# Editing a minibinder against a JAB domain-containing protein

The target is a JAB domain-containing protein from Bacillales.

Target sequence: MVQEVEARYVIRCPEDAAKTAARFIGDDDREVFFVMCLNTKNEVVAVHRCHVGALNMSVVHPREVFKVAILNNAASIIVAHQYPSGNVTPSREDVEITQRLAETGKIIGIEVLDHVIINYKAEYTSLRERGVFLE

Starting binder: DELSEEERAEREANKEELKELFRELMKNRRKMRRRFRRNGKNERFFTALLAKALAALIPVIDAEDDGEYISNEEIKEAKQVVREAKEIIERALQ

Predicted starting complex, target first:
Amino acid sequence: MVQEVEARYVIRCPEDAAKTAARFIGDDDREVFFVMCLNTKNEVVAVHRCHVGALNMSVVHPREVFKVAILNNAASIIVAHQYPSGNVTPSREDVEITQRLAETGKIIGIEVLDHVIINYKAEYTSLRERGVFLE
Amino acid sequence: DELSEEERAEREANKEELKELFRELMKNRRKMRRRFRRNGKNERFFTALLAKALAALIPVIDAEDDGEYISNEEIKEAKQVVREAKEIIERALQ
Repeated sequence: MVQEVEARYVIRCPEDAAKTAARFIGDDDREVFFVMCLNTKNEVVAVHRCHVGALNMSVVHPREVFKVAILNNAASIIVAHQYPSGNVTPSREDVEITQRLAETGKIIGIEVLDHVIINYKAEYTSLRERGVFLE
Repeated sequence: DELSEEERAEREANKEELKELFRELMKNRRKMRRRFRRNGKNERFFTALLAKALAALIPVIDAEDDGEYISNEEIKEAKQVVREAKEIIERALQ
């Protein structure tokens, strides 16, 4: 499901990304994968929720992420992931999908600026700060 | 094996050509949005063409990332899908 965003959420840093993603998660306690589409001013213009359930990340695929980005004319994207446990430690699978999304984004020209793992308490880990996006 | 090396070189060249075609297609995205902003049906049509081109590109990238074989024929088919989308959009922008 894709939501257009009326309010101006400007993303300047990983904390902004996490706070914004937490607002769109609300009090949802399921495992959720989020795509935030940004314009050239780093304003969030659309949000897509992908409910992956408790079982695995296999339904998060670059085709679906970048399809959303294209349909919403994103200049760049940020992805966010919530675990019901509240744990913000990246799994191996989180690192792997992040690297695939980053590489695909370079090829198609829609940069993935960060992947933030968040919980409903607004705690977070930025995979960019963890060096997962190394070039 | 020289034939095997030639096939690998051809696949790599076709992959790079596919990626370049897609990049060229994406350069038109801002012009397309400006030209057709007031005609939502045209805008949705052209963004659907971009999504179709993406769907053709992704299996090639996936095979590359996973170290799996993808044939020259499959890459050439993806190139044709991207090329057709590019031609449609470029004609509409002239």

All structures and binding outcomes here are computed predictions, and none has been measured.

## Design 1: Arg23Phe/Ile61Tyr/Asp66Glu

Is this variant worth synthesizing if the goal is higher predicted affinity?

Result: No, it is predicted to bind far worse than the start. Originally, binder Ile61 rests against target Ile107, while Arg23 and Asp66 only graze the target. The variant has no reliable bound structure, so the cause is unclear.

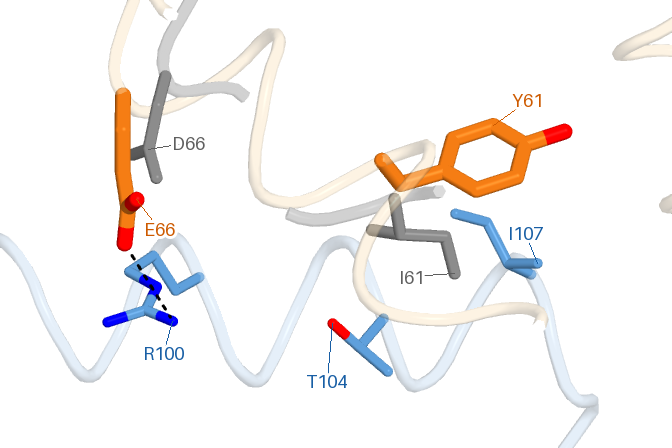
Ile61Tyr and Asp66Glu near target Arg100, Thr104 and Ile107, with old side chains gray, new ones orange and the target blue. Only one of the repeated predictions is pictured each time, with dashes for its possible hydrogen bonds; some don't hold up in repeat predictions, and the text doesn't count them.

## Design 2: Met26Asp/Thr47Tyr/Asp62Leu

After these edits, how well is the binder expected to bind?

Result: Probably far less well, and the model cannot place it with confidence. Asp26 puts a charge where methionine lay against target Ile70 and Ile110. Leu62 cannot reproduce aspartate's hydrogen bond to target His61 or salt bridge with Arg100. Either mismatch could be costly.

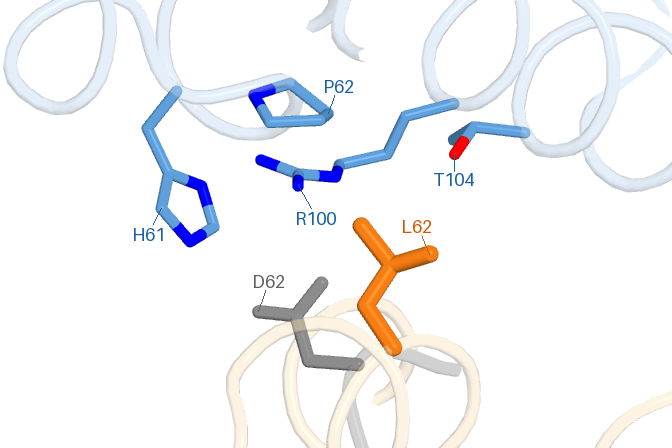
Asp62Leu beside target His61, Pro62 and Arg100.

## Design 3: Arg29Ile/Arg30Gly

Does this pair leave predicted affinity intact?

Result: No, predicted affinity drops. Binder Arg29 hydrogen-bonds to target Asn73 and the Ala74 backbone, and leans on Ile110. Neither replacement holds a contact, though binder Arg33 picks up a bond to Asn73. Isoleucine probably lacks the reach and polar tip needed, and glycine may loosen the helix.

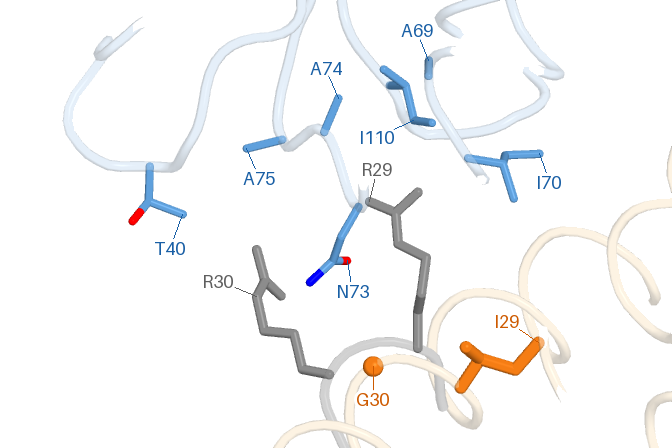
Arg29Ile and Arg30Gly near target Asn73, Ala74 and Ile110.

## Design 4: Phe22Tyr/Met26Trp

After these edits, does computed binding go down?

Result: Yes, predicted binding falls sharply, with no dependable docking position. In the start, binder Phe22 meets target Ile108, and Met26 meets Ile70 and Ile110. An added hydroxyl and a bulky, rigid ring may fit this nonpolar patch poorly.

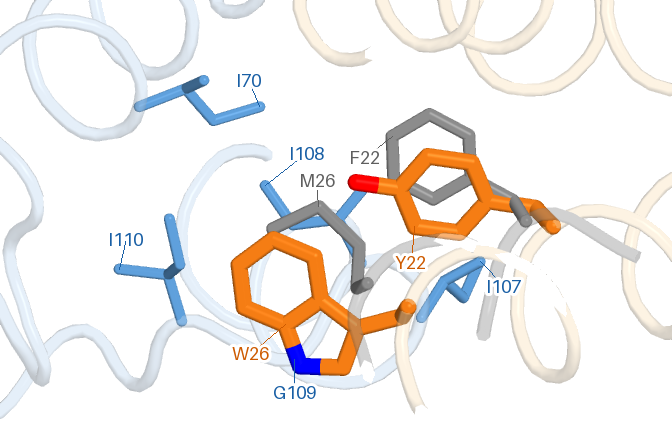
Phe22Tyr and Met26Trp near target Ile70, Ile108 and Ile110.

## Design 5: Phe22Leu

What does this edit do to the modelled strength of the complex?

Result: It greatly weakens the modelled complex, leaving the binder's placement uncertain. Leucine is still hydrophobic, so the size or flat shape of the phenyl ring may matter against target Ile108.

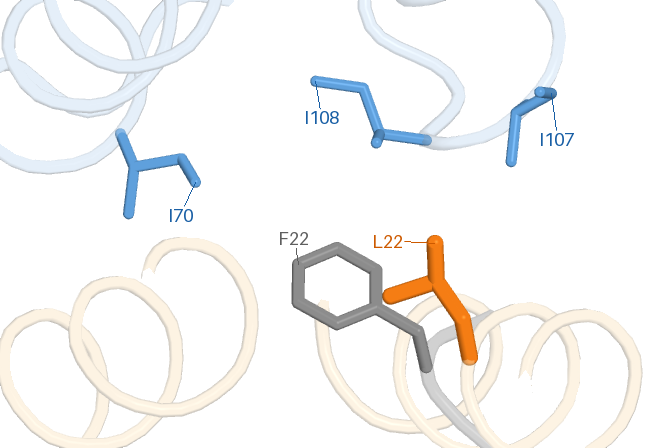
Phe22Leu near target Ile70, Ile107 and Ile108.

## Design 6: Phe22Leu/Arg33Ile

Is the binder predicted to attach better with this pair?

Result: No, it is expected to attach less well. Leu22 and Ile33 keep their predecessors' contacts with target Ile108 and Asn73, respectively. Binder Arg30 gains target Ala75, but Leu54 loses Lys67, and Asp65 nears the like-charged target Glu103. The contacts do not explain why the setback is milder than with Phe22Leu alone.

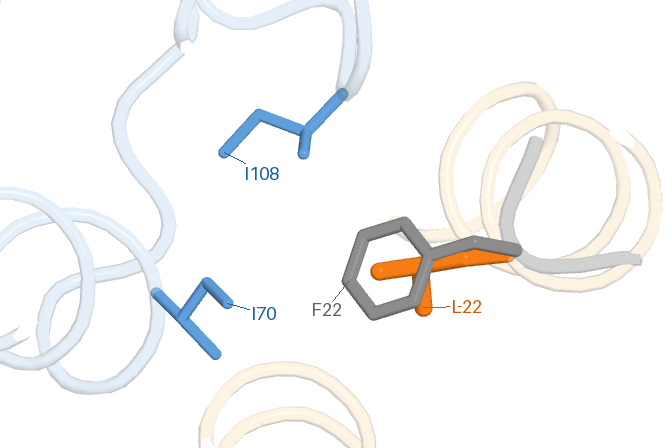
Phe22Leu beside target Ile70 and Ile108.

## Design 7: Leu54Val/Asp65Thr

Is this variant worth making for a gain in predicted affinity?

Result: No, it is predicted to bind worse. Binder Leu54 spans target Phe66, Lys67, Ile70 and Ile108, whereas valine reaches only Phe66 and Ile70, suggesting it underfills the site. Position 65 stays peripheral. Binder Ile58 gains target Ile108, but Met26 loses Ile110 and Asp62 loses its bond to His61.

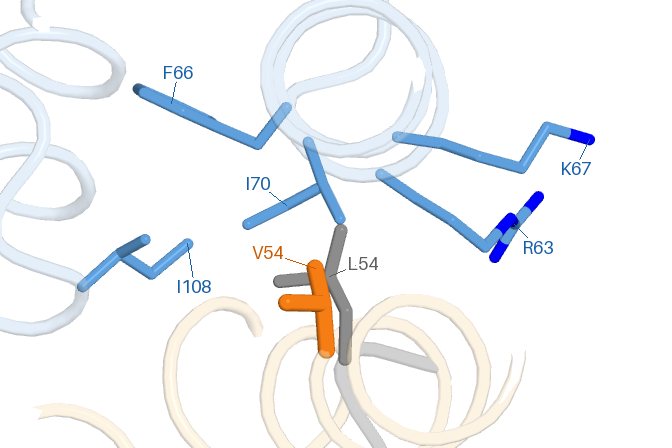
Leu54Val among target Phe66, Lys67, Ile70 and Ile108.

## Design 8: Leu57Ala/Asp65Glu

How well is the binder predicted to bind after these edits?

Result: Probably less well. Alanine gives up Leu57's light touch on target Ile107 and Ile108. The longer Glu65 settles against target Arg100, but binder Asp62 no longer bonds to His61. The losses seem to outweigh the gain.

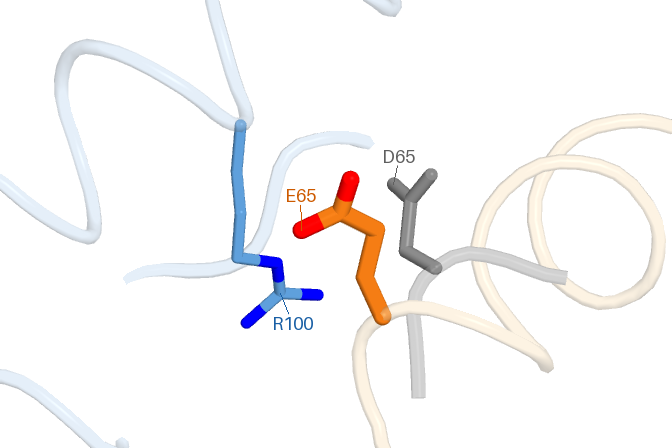
Asp65Glu beside target Arg100.

## Design 9: Ala51Leu

Does this edit leave computed affinity unchanged?

Result: No, predicted affinity increases. On the binder's second helix, Ala51 only brushes target Lys67 and Ile70. Leucine sits firmly against both and reaches Leu71, probably burying nonpolar surface that alanine leaves uncovered. This becomes the best design so far, and later edits build on it.

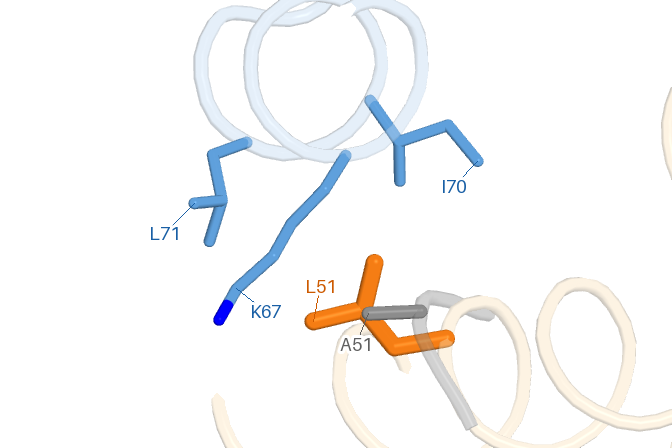
Ala51Leu facing target Lys67, Ile70 and Leu71.

## Design 10: Ile61Phe

Does predicted binding go down after this edit?

Result: Yes, computed binding falls below that of Design 9. Phenylalanine touches target Ile107 as isoleucine does, and binder Arg23 also moves onto Ile107. These contacts do not explain the decline, though a rigid ring may fit awkwardly here.

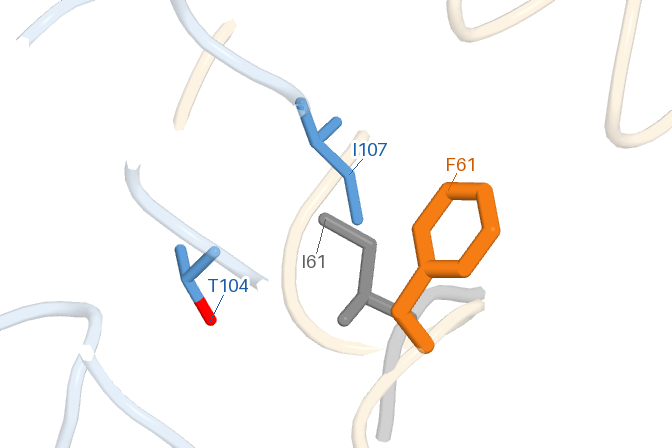
Ile61Phe beside target Thr104 and Ile107.

## Design 11: Met26Trp/Leu50Val/Leu54Asp

What do these edits do to the computed strength of the complex?

Result: They weaken it severely in the prediction, and no trustworthy bound arrangement emerges. All the original residues contact target Ile70. Tryptophan may crowd that area, valine may fall short, and aspartate brings charge into a largely hydrophobic site.

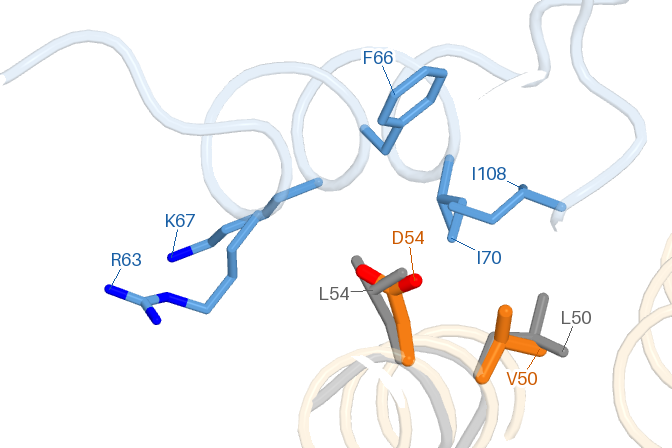
Leu50Val and Leu54Asp, laid onto the earlier design's pose, near target Phe66, Ile70 and Ile108.

## Design 12: Phe22Leu/Arg29Val

Is this variant expected to attach better?

Result: No, it is predicted to attach far less well. Leu22 touches target Ile107 and Ile108, but Val29 forfeits arginine's bond to the Ala74 backbone and its contact with Ile110. Binder Leu51 also loses target Leu71, and Asp66 its salt bridge with Arg100. Both edits resemble earlier setbacks, so both may contribute.

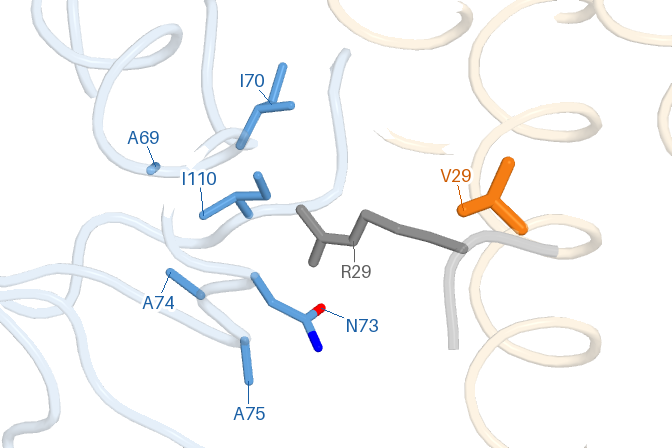
Arg29Val near target Asn73, Ala74 and Ile110.

## Design 13: Thr47Asp/Ala55Asn/Ile61Leu

Is this variant worth synthesizing if the goal is higher predicted affinity?

Result: Yes, it is predicted to bind better than Design 9. Asp47 grazes target Ile70 and Leu71 as threonine does, Asn55 newly brushes Arg63, and Leu61 keeps the Ile107 contact. Binder Arg30 gains target Asn73, while Leu54 loses Lys67. No single edit clearly explains the gain. All are carried forward in the best design so far.

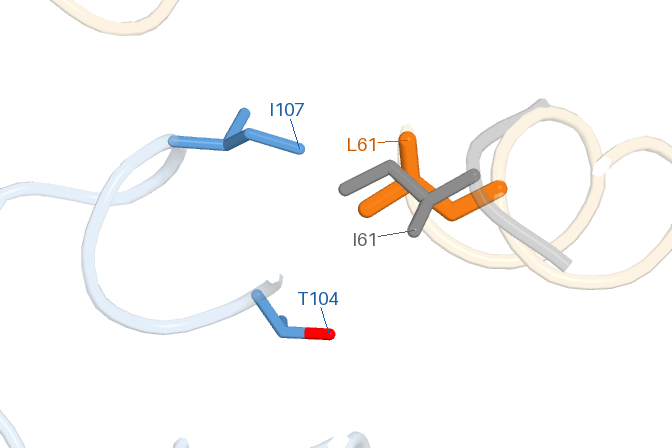
Ile61Leu beside target Thr104 and Ile107.

## Design 14: Arg23Leu/Asp65Ser/Asp66Glu

After these edits, how well is the binder expected to bind?

Result: Probably less well than Design 13. Ser65 loses aspartate's salt bridge with target Arg100, a plausible cause, while Glu66 preserves its own. Leu23 only skims target Ile107 to Gly109. Elsewhere, binder Arg30 leaves target Asn73, Arg33 bonds to the Ile70 backbone, and Leu54 regains Lys67.

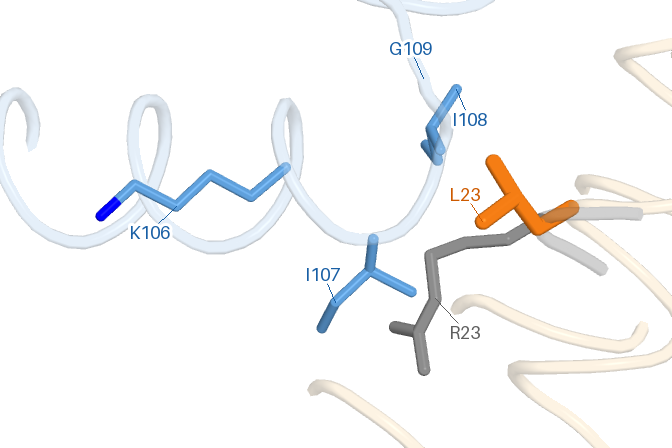
Arg23Leu near target Lys106, Ile107, Ile108 and Gly109.

## Design 15: Asp47Asn/Ile58Leu

Does this pair leave predicted affinity intact?

Result: No, modelled affinity drops. Asn47 settles against target Leu71, and Leu58 keeps isoleucine's contact with Arg63. The cost may lie elsewhere, since binder Leu54 loses target Ile108 and Arg30 loses Asn73.

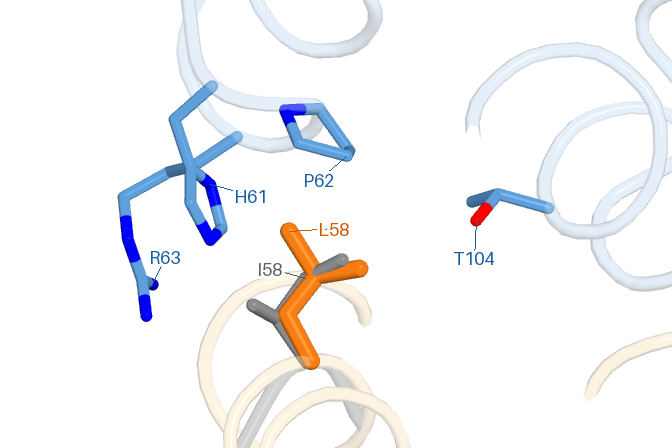
Ile58Leu beside target Pro62, Arg63 and Thr104.

## Design 16: Ile58Met/Glu77Gly

Does computed binding go down after these edits?

Result: No, predicted binding goes up instead. In Design 13, binder Ile58 rests only on target Arg63. The longer, flexible methionine also reaches Pro62 and Thr104, and Leu54 recovers Lys67. Position 77, on the third helix, has no lasting target contact either way. Methionine is the likelier contributor, though it is not tested alone. Both edits enter the best design so far.

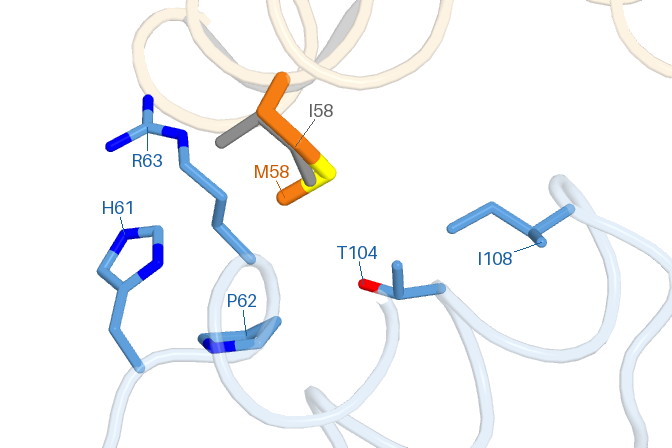
Ile58Met among target Pro62, Arg63 and Thr104.

## Design 17: Lys15Ala/Lys52Asn

What does this pair do to the modelled strength of the complex?

Result: Nothing notable is predicted. Neither position holds a target contact before or after, which probably explains the tolerance. Design 16 remains the best design so far.

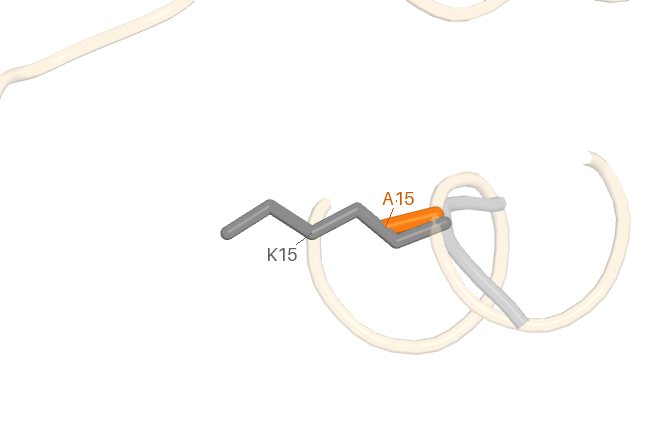
Lys15Ala, with no target residue close enough to draw.

## Design 18: Leu21Glu/Pro59Thr

Is the binder predicted to attach better with these edits?

Result: No, it is expected to attach about as before, so neither edit is kept. Position 21 makes no lasting target contact, and Thr59 gives up proline's faint touch on target Arg63. Binder Asp66 loses its salt bridge with Arg100, suggesting that link is dispensable here.

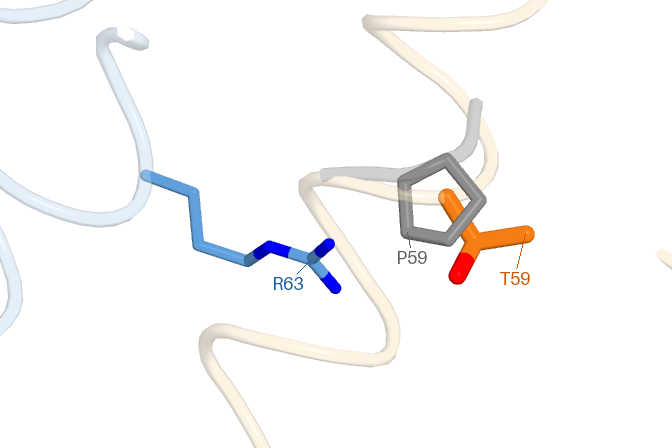
Pro59Thr near target Arg63.

## Design 19: Arg23Met/Met26Val/Arg30Thr

Is this variant worth making for a gain in predicted affinity?

Result: No, it is expected to bind far worse. Val26 loses methionine's hold on target Ile70 and Ile110 and merely grazes Ile108, which binder Leu54 also loses. Met23 gains target Ile108 and Gly109, and Thr30 trades arginine's Ala75 contact for a hydrogen bond to Asn73. These gains apparently cannot replace the lost hydrophobic packing.

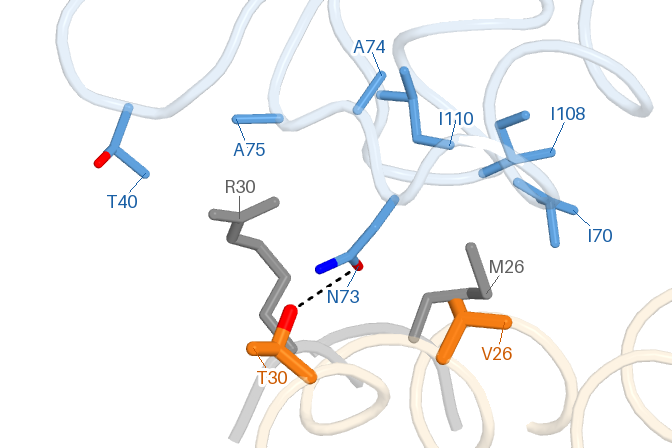
Met26Val and Arg30Thr near target Ile70, Asn73, Ala75 and Ile110.

## What this target wants from a binder

Design 16 is the overall best and is predicted to bind far better than the start. It carries Thr47Asp/Ala51Leu/Ala55Asn/Ile58Met/Ile61Leu/Glu77Gly.

Final binder: DELSEEERAEREANKEELKELFRELMKNRRKMRRRFRRNGKNERFFDALLLKALNALMPVLDAEDDGEYISNEEIKGAKQVVREAKEIIERALQ

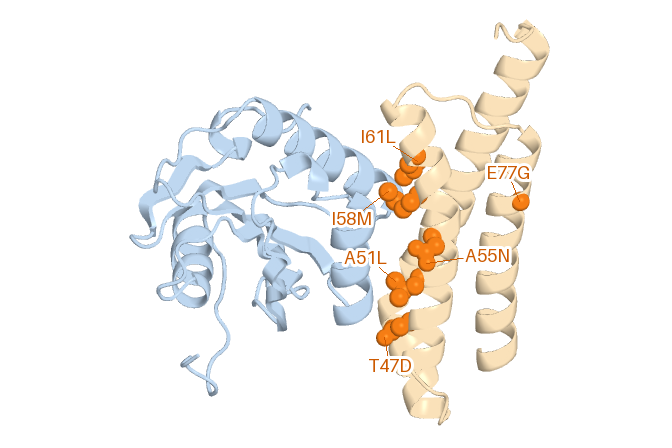
The final complex, with the target pale blue, the binder pale orange and side chains changed from the start as orange spheres.

The predictions favor close hydrophobic coverage of target Ile70, Ile107, Ile108 and their neighbors. On the binder's first helix, that means Phe22 and the long, flexible Met26. On the second, it means leucines at 50, 51 and 54, methionine at 58, and an aliphatic residue at 61. Leu51 is the only gain traced to a single edit.

Around this patch, the predictions favor long or charged partners for the target's polar groups. Binder Arg29 reaches the target Ala74 backbone, Asp62 engages His61, Arg63 and Arg100, and Asp65 also pairs with Arg100. Binder positions 15, 21, 52 and 59 appear tolerant.

The predictions disfavor leucine at 22, aromatic rings at 61, short branched residues at 29, and removing the acid at 62 or 65. They also disfavor shrinking or charging 26 and 54, or placing tryptophan at 26. Apart from Phe22Leu and Ile61Phe, these warnings come from combined edits and are less certain.